Swaps in a minibinder against RimM

The target is ribosome maturation factor RimM from an Acidimicrobiia bacterium.

Target sequence: MTSRKVGSFGKAHGLEGEIKFYPLVDADWFKAGTELRVEGRPYTIAAVRDHQEQLLLSIEGIRKRDVAETFRNLVAWTDAPPELDDAEYWLEDLVGLRALSVDGSSLGLVTEVIVGPAQARLVIQAGSDPATRRMEIPFVEELVPEVNLDTGTVVVDPPEGIEGIAE

Starting binder sequence: MARGRGGNLSYVRATPPTAEERELIERAARELGVKRAAAYALLSYLAYLYLSGNDPAIEDITEEEFDRLLAYARSSPRYRRFIEANR

In silico complex, binder last:
């Protein structure tokens, strides 16, 4: 069982209990009947509506603005996340992987994933000391040939001196 | 559903470059005199650093922006060292 973050709530919309929602997965995944977990408690989506390029959720049993507003800034989780394509990875599954060079040498751990508009970058560090070598690698197949979640590893093929370009 | 564009998702993709992105990467490699992988890493980093507020893919970089990124790479001791190491 793996709980995944799927979005966050904004402000209440109107007086009937609708709440702005900012999805972190494909918006089409959110439907009436979908269960969300908010602060550990289960809630069921009653309706989903588009309004002025924003997603509005109605939650079963929540019909008043005052109650809807208590969801503001809260994070929604799911115990039944959408299935990802083979080339897609949850951010929290990438953080903590052991980074190996193509020759098998350990480079450290993935400590952060920087999300960009075109592609993400993995941050790899050998230790927790701020002076520890830091490497930022574009998350692309040519530079990251393998991710293995079963062994907890990622294989990278960085160009020489890549650590120095992020300074 | 317009909310999916330009937003951060809880997951990321390790995808191959588009044909347009590959062409710019290969041009950067030729102009800097470096291996393609080094051009990819450097151009990706510089585009991210320079263009982060505009949300463009690498393939959407204008000719002027591309020339400025490469000139910046050549003028910086840090990037010159990287370029020399990857000829």
């Amino acid at each position: 069982m793996t709980s995944r973050k799927v979005g966050s709530f904004g402000k209440a919309h109107g007086l009937e209990g609708e709440i702005k929602f900012y999805p972190l997965v494909d918006a089409d995944w959110f439907k009436a009947g979908t269960e969300l977990r908010v602060e550990g408690r289960p809630y069921t989506i009653a309706a989903v509506r588009d309004h002025q390029e924003q997603l509005l959720l109605s939650i079963e049993g929540i019909r008043k603005r005052d109650v809807a507003e208590t969801f503001r800034n809260l994070v929604a989780w799911t115990d039944a996340p959408p299935e990802l394509d083979d080339a897609e990875y949850w951010l929290e599954d990438l953080v903590g992987l052991r980074a190996l060079s193509v020759d098998g040498s350990s480079l450290g751990l993935v400590t952060e994933v920087i999300v960009g508009p075109a592609q993400a970058r993995l941050v790899i560090q050998a230790g927790s000391d701020p002076a520890t070598r830091r490497m930022e690698i574009p998350f692309v197949e040519e530079l990251v040939p393998e991710v293995n979640l079963d062994t907890g590893t990622v294989v990278v093929d960085p160009p020489e001196g890549i650590e120095g370009i992020a300074e | 559903m317009a909310r999916g564009r330009g937003g951060n998702l809880s997951y990321v993709r390790a995808t191959p470059p588009t044909a347009e992105e590959r062409e710019l990467i290969e041009r950067a490699a030729r102009e800097l005199g470096v291996k393609r992988a080094a051009a990819y890493a450097l151009l990706s980093y510089l585009a991210y650093l320079y263009l982060s507020g505009n949300d463009p893919a690498i393939e959407d970089i204008t000719e002027e922006e591309f020339d400025r990124l490469l000139a910046y790479a050549r003028s910086s001791p840090r990037y010159r060292r990287f370029i020399e190491a990857n000829r």

Every structure and every effect on binding described here comes from computation, not from measurement.

1. What does R22K+F82E do to the starting binder, the first parent sequence? Result: Predicted binding is weaker, and the variant cannot be placed reliably on the target. Binder R22 has no lasting contact, whereas F82, in helix 4, lies against target P159, E160, G161, I162 and I165. Replacing that ring with a negative charge beside target E160 is the likelier cause, though the swaps come together.

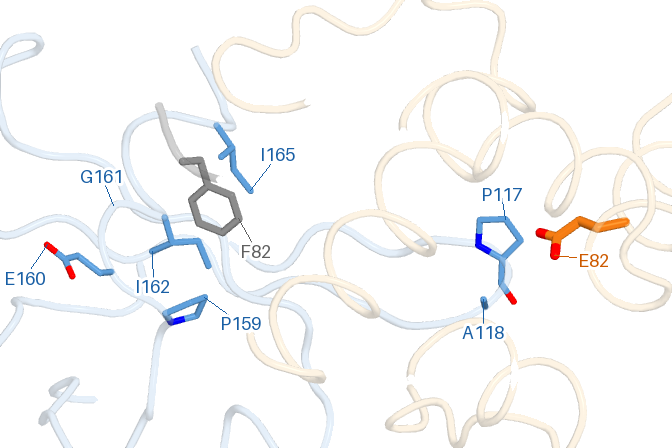
F82E, overlaid on the parent's pose near target P159, E160, I162 and I165, with the old side chain gray, the new one orange and target residues blue. These views use one predicted model apiece and draw its polar contacts as dashes; the text follows the consensus of the predictions, so the two can differ.

2. What happens when R36E reverses a charge in binder helix 2? Result: The swap is predicted to be tolerated. A salt bridge to target E142 gives way to neighboring negative charges, while binder Y40 gains contact with E142. The bridge appears dispensable, but with no gain, the parent sequence stays.

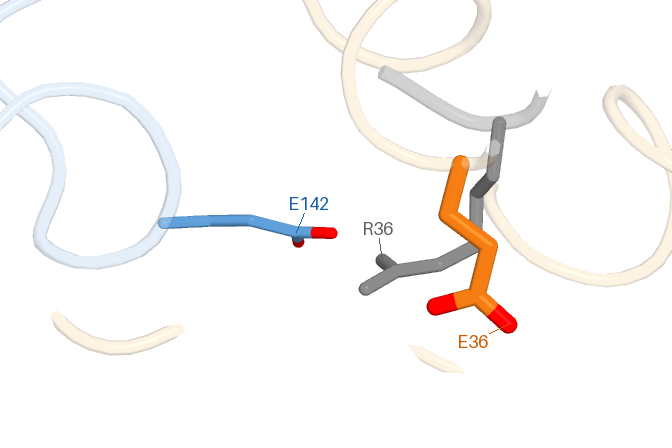
R36E beside target E142.

3. How does L9F+E21R+R36K fare? Result: Predicted affinity is about the same, so the swaps are not kept. Binder F9 retains the leucine's contacts with target L24 and V25 and also reaches D26. Binder K36 lets go of target E142, and position 21, previously uninvolved, takes over the salt bridge. Binder T15 gains backbone hydrogen bonds to target F139 and E141, while binder S44 and Y45 lose their bonds to target Q119 and A166. These changes may cancel out.

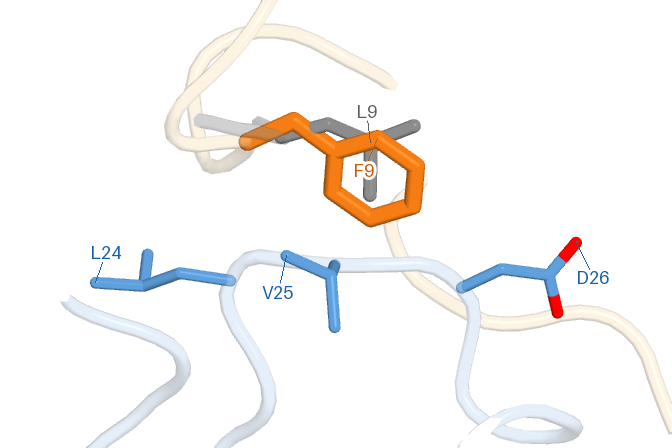
L9F with target L24, V25 and D26.

4. What is the effect of R36S+S44N, both in binder helix 2? Result: The pair is expected to hurt, and the binding mode becomes uncertain. In the parent sequence, R36 pairs with target E142 and S44 hydrogen-bonds to target Q119. Since position 36 has already given up its bridge without penalty, suspicion falls on the larger, polar N44, although it is not tested alone.

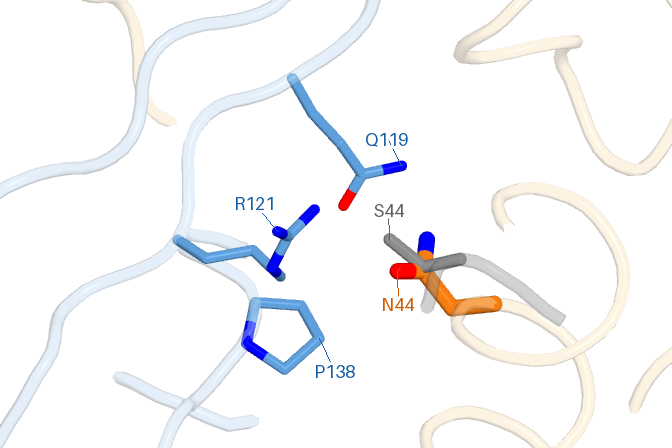
S44N near target Q119, R121 and P138.

5. What follows from I58S+R78Q+N86T? Result: This is a predicted loss, with no dependable model of the complex. Binder I58 only grazes target A118 and Q119. In helix 4, R78 rests on target G164, I165 and E167 and bonds to the E167 backbone, while N86 bonds to the backbone of target E160. Shorter side chains might not reach these partners, but no single swap can be blamed.

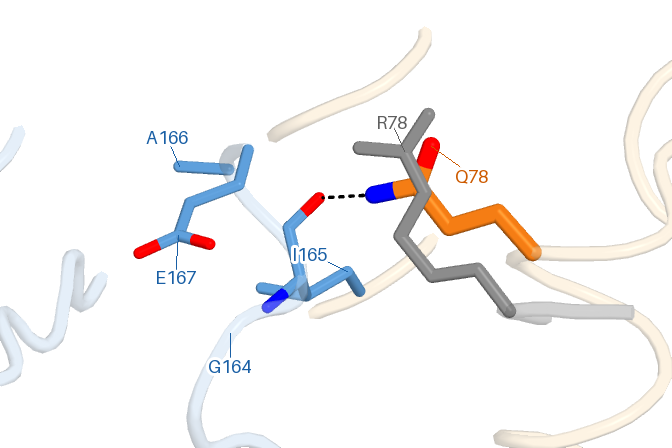
R78Q near target G164, I165, A166 and E167.

6. How does the binder respond to R3L+S10G+Y11K? Result: Predicted binding is much weaker, and no trustworthy pose emerges. Binder R3 has no persistent partner, but S10 forms backbone hydrogen bonds with target L24 and L91, and Y11, in the binder's strand, lies against target V25, L84, E88 and W90. Glycine may loosen this segment, and lysine probably covers the largely hydrophobic patch less well than a ring.

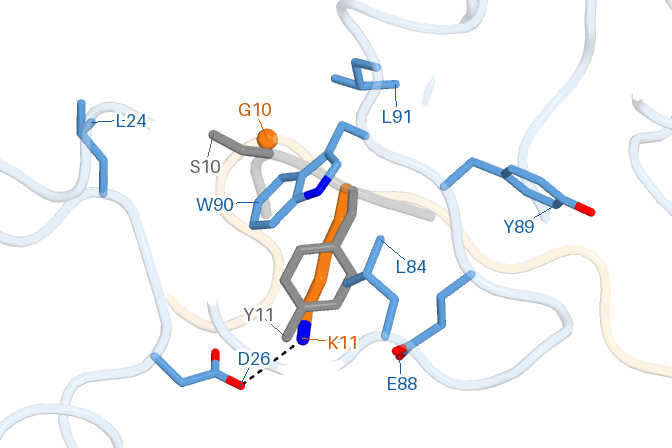
S10G and Y11K among target L24, L84, E88, Y89, W90 and L91.

7. What does Y45W+R78Q change? Result: Predicted affinity is essentially unchanged, and the parent sequence stays. In binder helix 2, W45 touches target I165 and A166 as the tyrosine does, but its hydrogen bond moves from the A166 backbone to that of I165. Binder Q78 trades the arginine's contacts for a bond to the target G164 backbone. Glutamine is acceptable in this company, so R78Q may not explain the loss in variant 5.

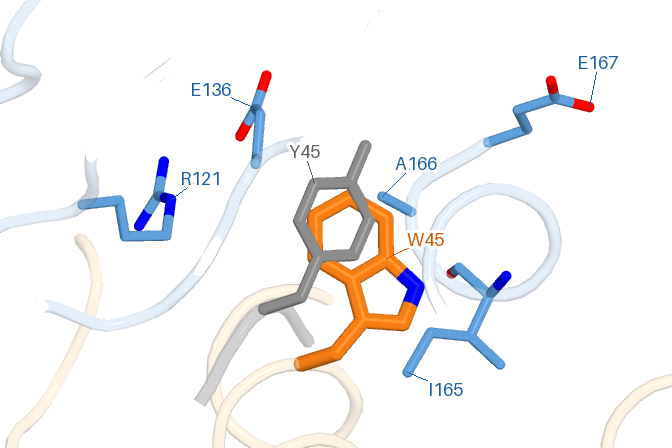
Y45W with target R121, E136, I165 and A166.

8. What does S10A do on its own? Result: It is predicted to be tolerated, without a gain to carry forward. Removing the hydroxyl ends a hydrogen bond to the backbone of target K5. Alanine keeps the backbone bonds to target L24 and L91 and rests against L24 and W90, suggesting that the main chain matters more here than the hydroxyl.

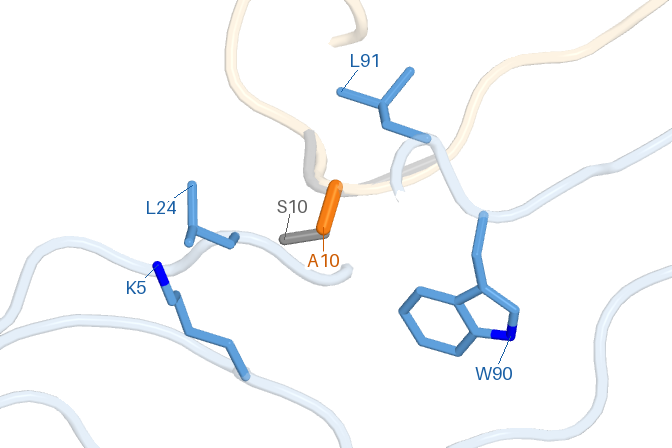
S10A with target K5, L24, W90 and L91.

9. What comes of A14L+S44L? Result: The pair is predicted to be advantageous and enters the parent sequence. Just past the binder's strand, L14 keeps the backbone bond to target A87 and extends the alanine's contact with F139 to V140 and E141. Binder L44 exchanges the bond to target Q119 for packing against P138 and V140, and binder T15 gains a backbone bond to target E141. Both leucines plausibly bury more of the same hydrophobic stretch, so they share the credit.

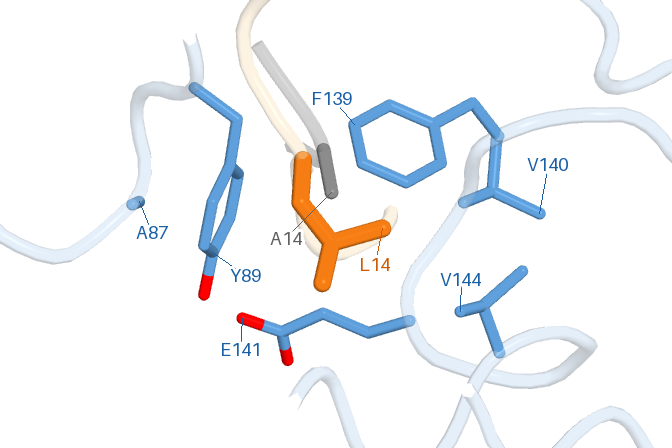
A14L with target A87, Y89, F139, V140, E141 and V144.

10. How does A38S+R78N compare with this parent sequence? Result: Predicted affinity is lower. In binder helix 2, position 38 trades packing on target P159 for a hydrogen bond to the E160 backbone. Binder R78 now touches target G164 and I165 and bonds to the G164 backbone, but N78 holds neither residue. Binder F82 also loses target E160 and I162. Asparagine may be too short to anchor helix 4, though A38S could contribute.

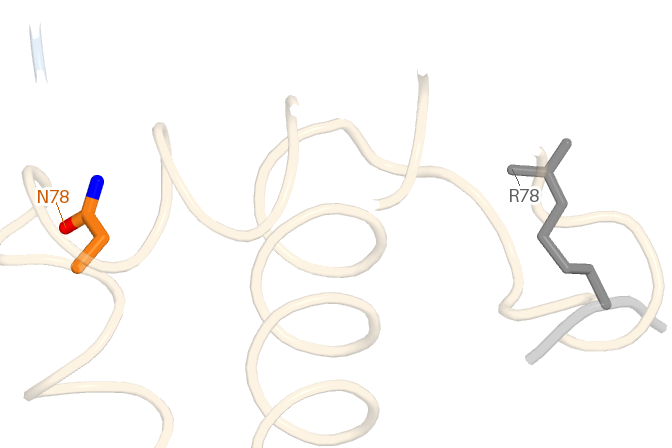
R78N, with the old binder overlaid on the new pose and no target residue near enough to draw.

11. What is the effect of L14S+Y40W? Result: The predicted loss is large. Binder S14 keeps its backbone bond to target A87 and its contact with F139 but loses V140 and E141. Neighboring binder T15 and P16 lose their hold on target E141 too. Binder W40 touches target V140 and E142 just as the tyrosine does. The contacts point to the small, polar serine, though a cost from the bulkier tryptophan cannot be excluded.

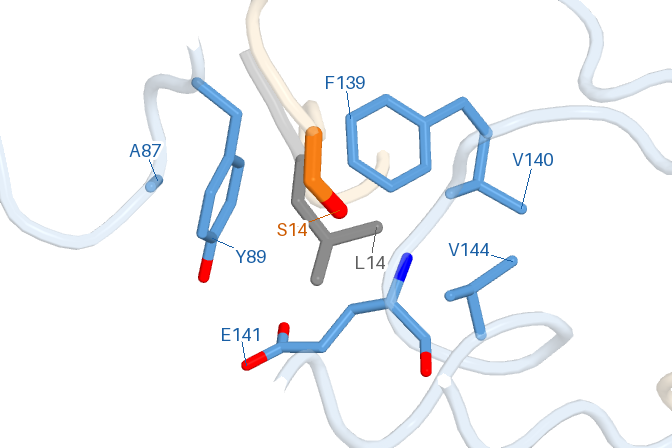
L14S with target A87, F139, V140, E141 and V144.

12. What happens with R13L+R78N? Result: The combination is predicted to be damaging. In the binder's strand, R13 forms salt bridges with target D85 and E88; leucine cannot pair with these acids and touches only A87. Binder N78 again loses target G164 and I165, and binder F82 again loses target I162. Because N78 also appears in variant 10, the cost of the missing bridges is unclear.

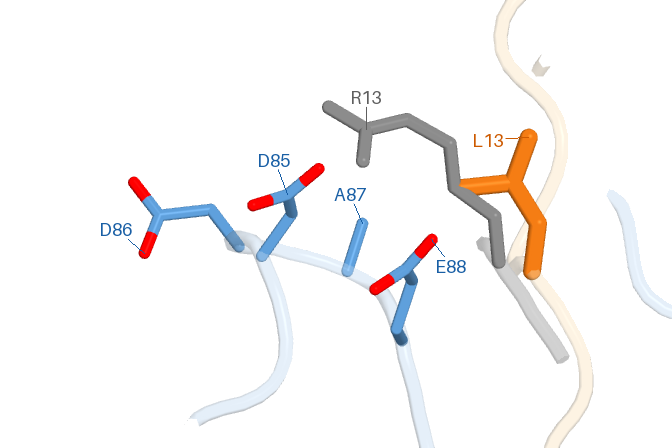
R13L with target D85, D86, A87 and E88.

13. How does Y45F+F82Q fare? Result: Predicted binding is weaker. Binder Y45 now bonds to the backbone of target E136 and touches R121, P138, I162, I165 and A166. Lacking the hydroxyl, F45 retains only I165 and A166. Binder Q82 keeps target I165 but gives up the stretch from P159 to I162. Either swap could be responsible, since both leave part of this surface uncovered.

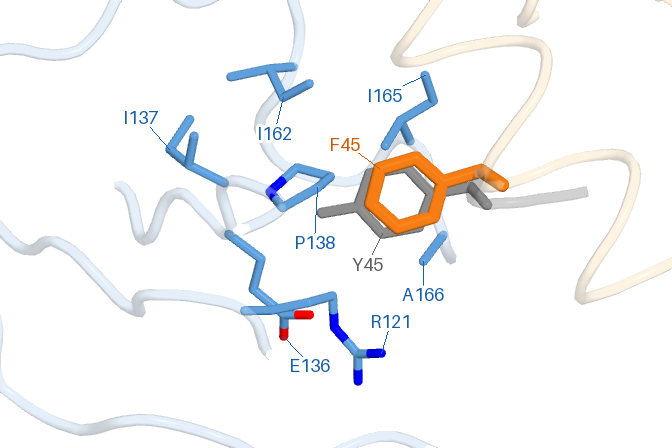
Y45F with target R121, E136, P138, I162, I165 and A166.

14. What does P16A do in the loop after the binder's strand? Result: This single swap is a predicted gain and joins the parent sequence. Alanine touches target E141 as proline does, while binder T15 gains a backbone hydrogen bond to target F139. Removing proline's ring may let the loop settle against the target. That bond also forms in variants 3 and 12 without a net gain, so it may be only part of the explanation.

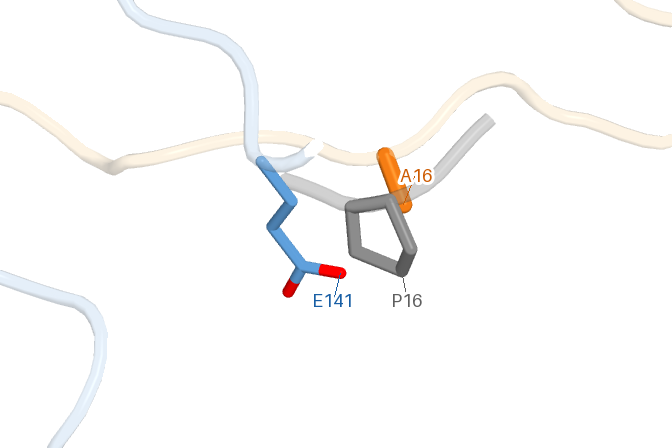
P16A beside target E141.

15. What follows from E59A+A85R? Result: Predicted affinity is higher, and both swaps are carried forward. Binder position 59, in a loop, has no lasting target contact before or after. In helix 4, R85 reaches target E160, which the alanine does not in this parent sequence. No salt bridge is modelled, but removing a negative charge and adding a positive one may suit this acidic target.

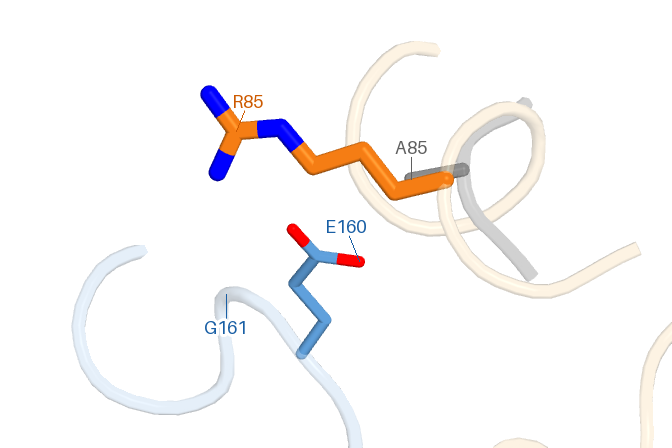
A85R near target E160 and G161.

16. How does the binder respond to A37R+Y48Q+Y79T? Result: The trio is expected to help and passes into the parent sequence. In binder helix 2, A37 merely touches target E142; R37 adds a salt bridge with D157 and hydrogen bonds to the backbones of both. Binder Q48 and T79 still touch target R121 and I165, respectively. Binder L46 gains target I165 and binder L49 gains A166, while binder Y45 and D55 shed some packing. The arginine is an appealing explanation, but the smaller side chains may also let the helices fit better.

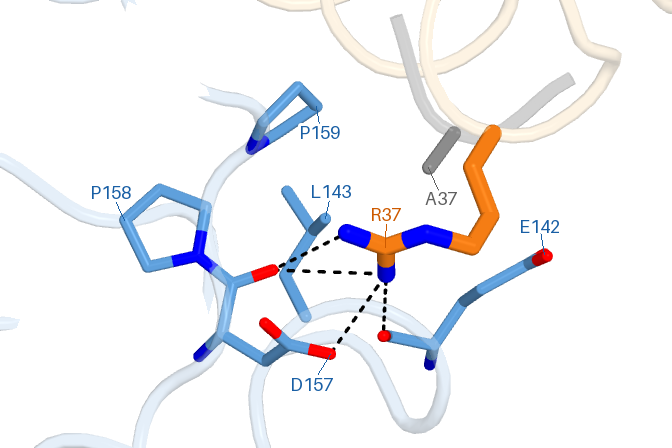
A37R with target E142, L143, D157, P158 and P159.

17. What does S10N+Y11F+L14M change? Result: The variant is predicted to be tolerated, leaving the parent sequence in place. Binder N10 preserves the backbone bonds to target L24 and L91 and adds a bond to the K5 backbone. Binder F11 loses target V25 but keeps L84, E88 and W90. Binder M14 matches the leucine's contacts, which now include target V144, and adds Y89. Retaining a ring at 11 and a long hydrophobic side chain at 14 seems sufficient.

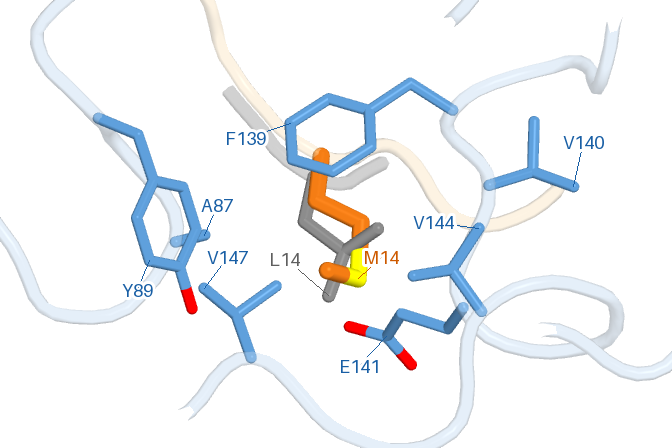
L14M with target A87, Y89, F139, V140, E141 and V144.

18. What comes of L9A+P56D+F82E? Result: Predicted binding is far weaker, and the binder shifts on the target. Binder A9 only brushes the region where leucine packs against target L24 and V25. Binder D56 loses the proline's faint contact with target A118 and Q119. Binder E82 loses all of the ring's contacts, and binder Y45 parts from target E136, P138 and I162. Every variant lacking F82 has a predicted loss, which implicates the ring, although each carries other swaps.

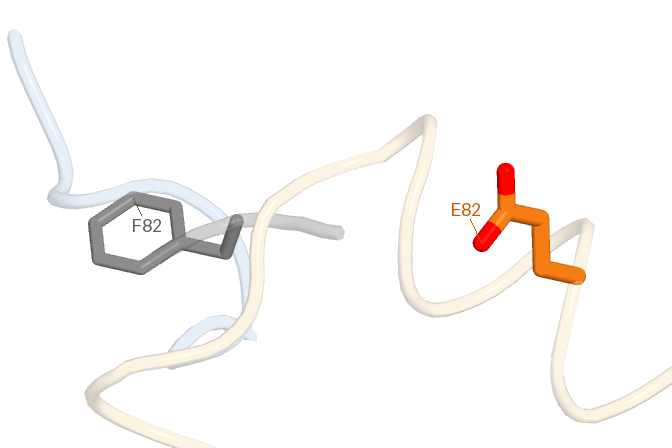
F82E, with the old binder overlaid on the new pose and no target residue near enough to draw.

The best design is variant 16, which differs from the start by A14L+P16A+A37R+S44L+Y48Q+E59A+Y79T+A85R. Its predicted binding is much stronger than the starting binder's, and its interface is modelled with confidence.

Final binder sequence: MARGRGGNLSYVRLTAPTAEERELIERAARELGVKRRAAYALLLYLAQLYLSGNDPAIADITEEEFDRLLAYARSSPRTRRFIERNR

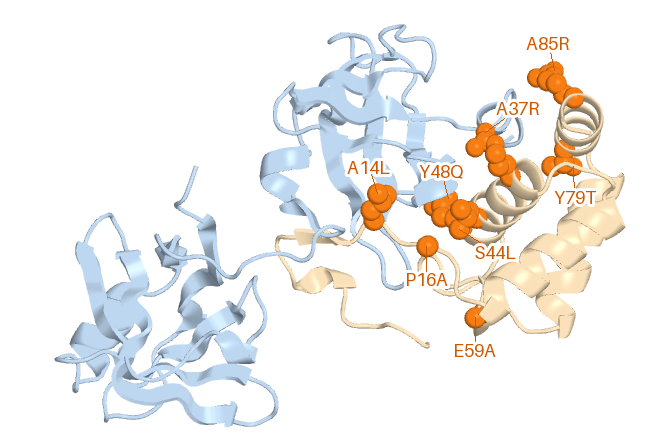
The whole final complex, with the target pale blue, the binder pale orange and side chains that differ from the start as orange spheres.

What does RimM want from a binder? The predictions favor an extended segment whose backbone, at binder positions 10, 12, 14 and 15, bonds to target L24, L91, Y89, A87, F139 and E141. Along it, they favor hydrophobic residues at 9 and 12, a ring at 11 against target W90, and arginine at 13 facing target D85 and E88. Leucine or methionine suits 14, beside target F139 and V140, and alanine is preferred to proline at 16.

In the binder's helices, the predictions favor leucine at 44 against target P138 and V140, a hydrogen-bonding ring at 45, and phenylalanine at 82 across target P159 to I165. Arginine fits at 37 by target D157, at 78 by I165 and at 85 by E160. The side chains at binder positions 10 and 36 have more latitude.

The predictions disfavor glycine at 10 with lysine at 11, serine at 14, asparagine at 44 or 78, and polar or acidic residues at 82. These warnings come from combined swaps, so each is an inference, as is every individual gain except the one predicted for P16A.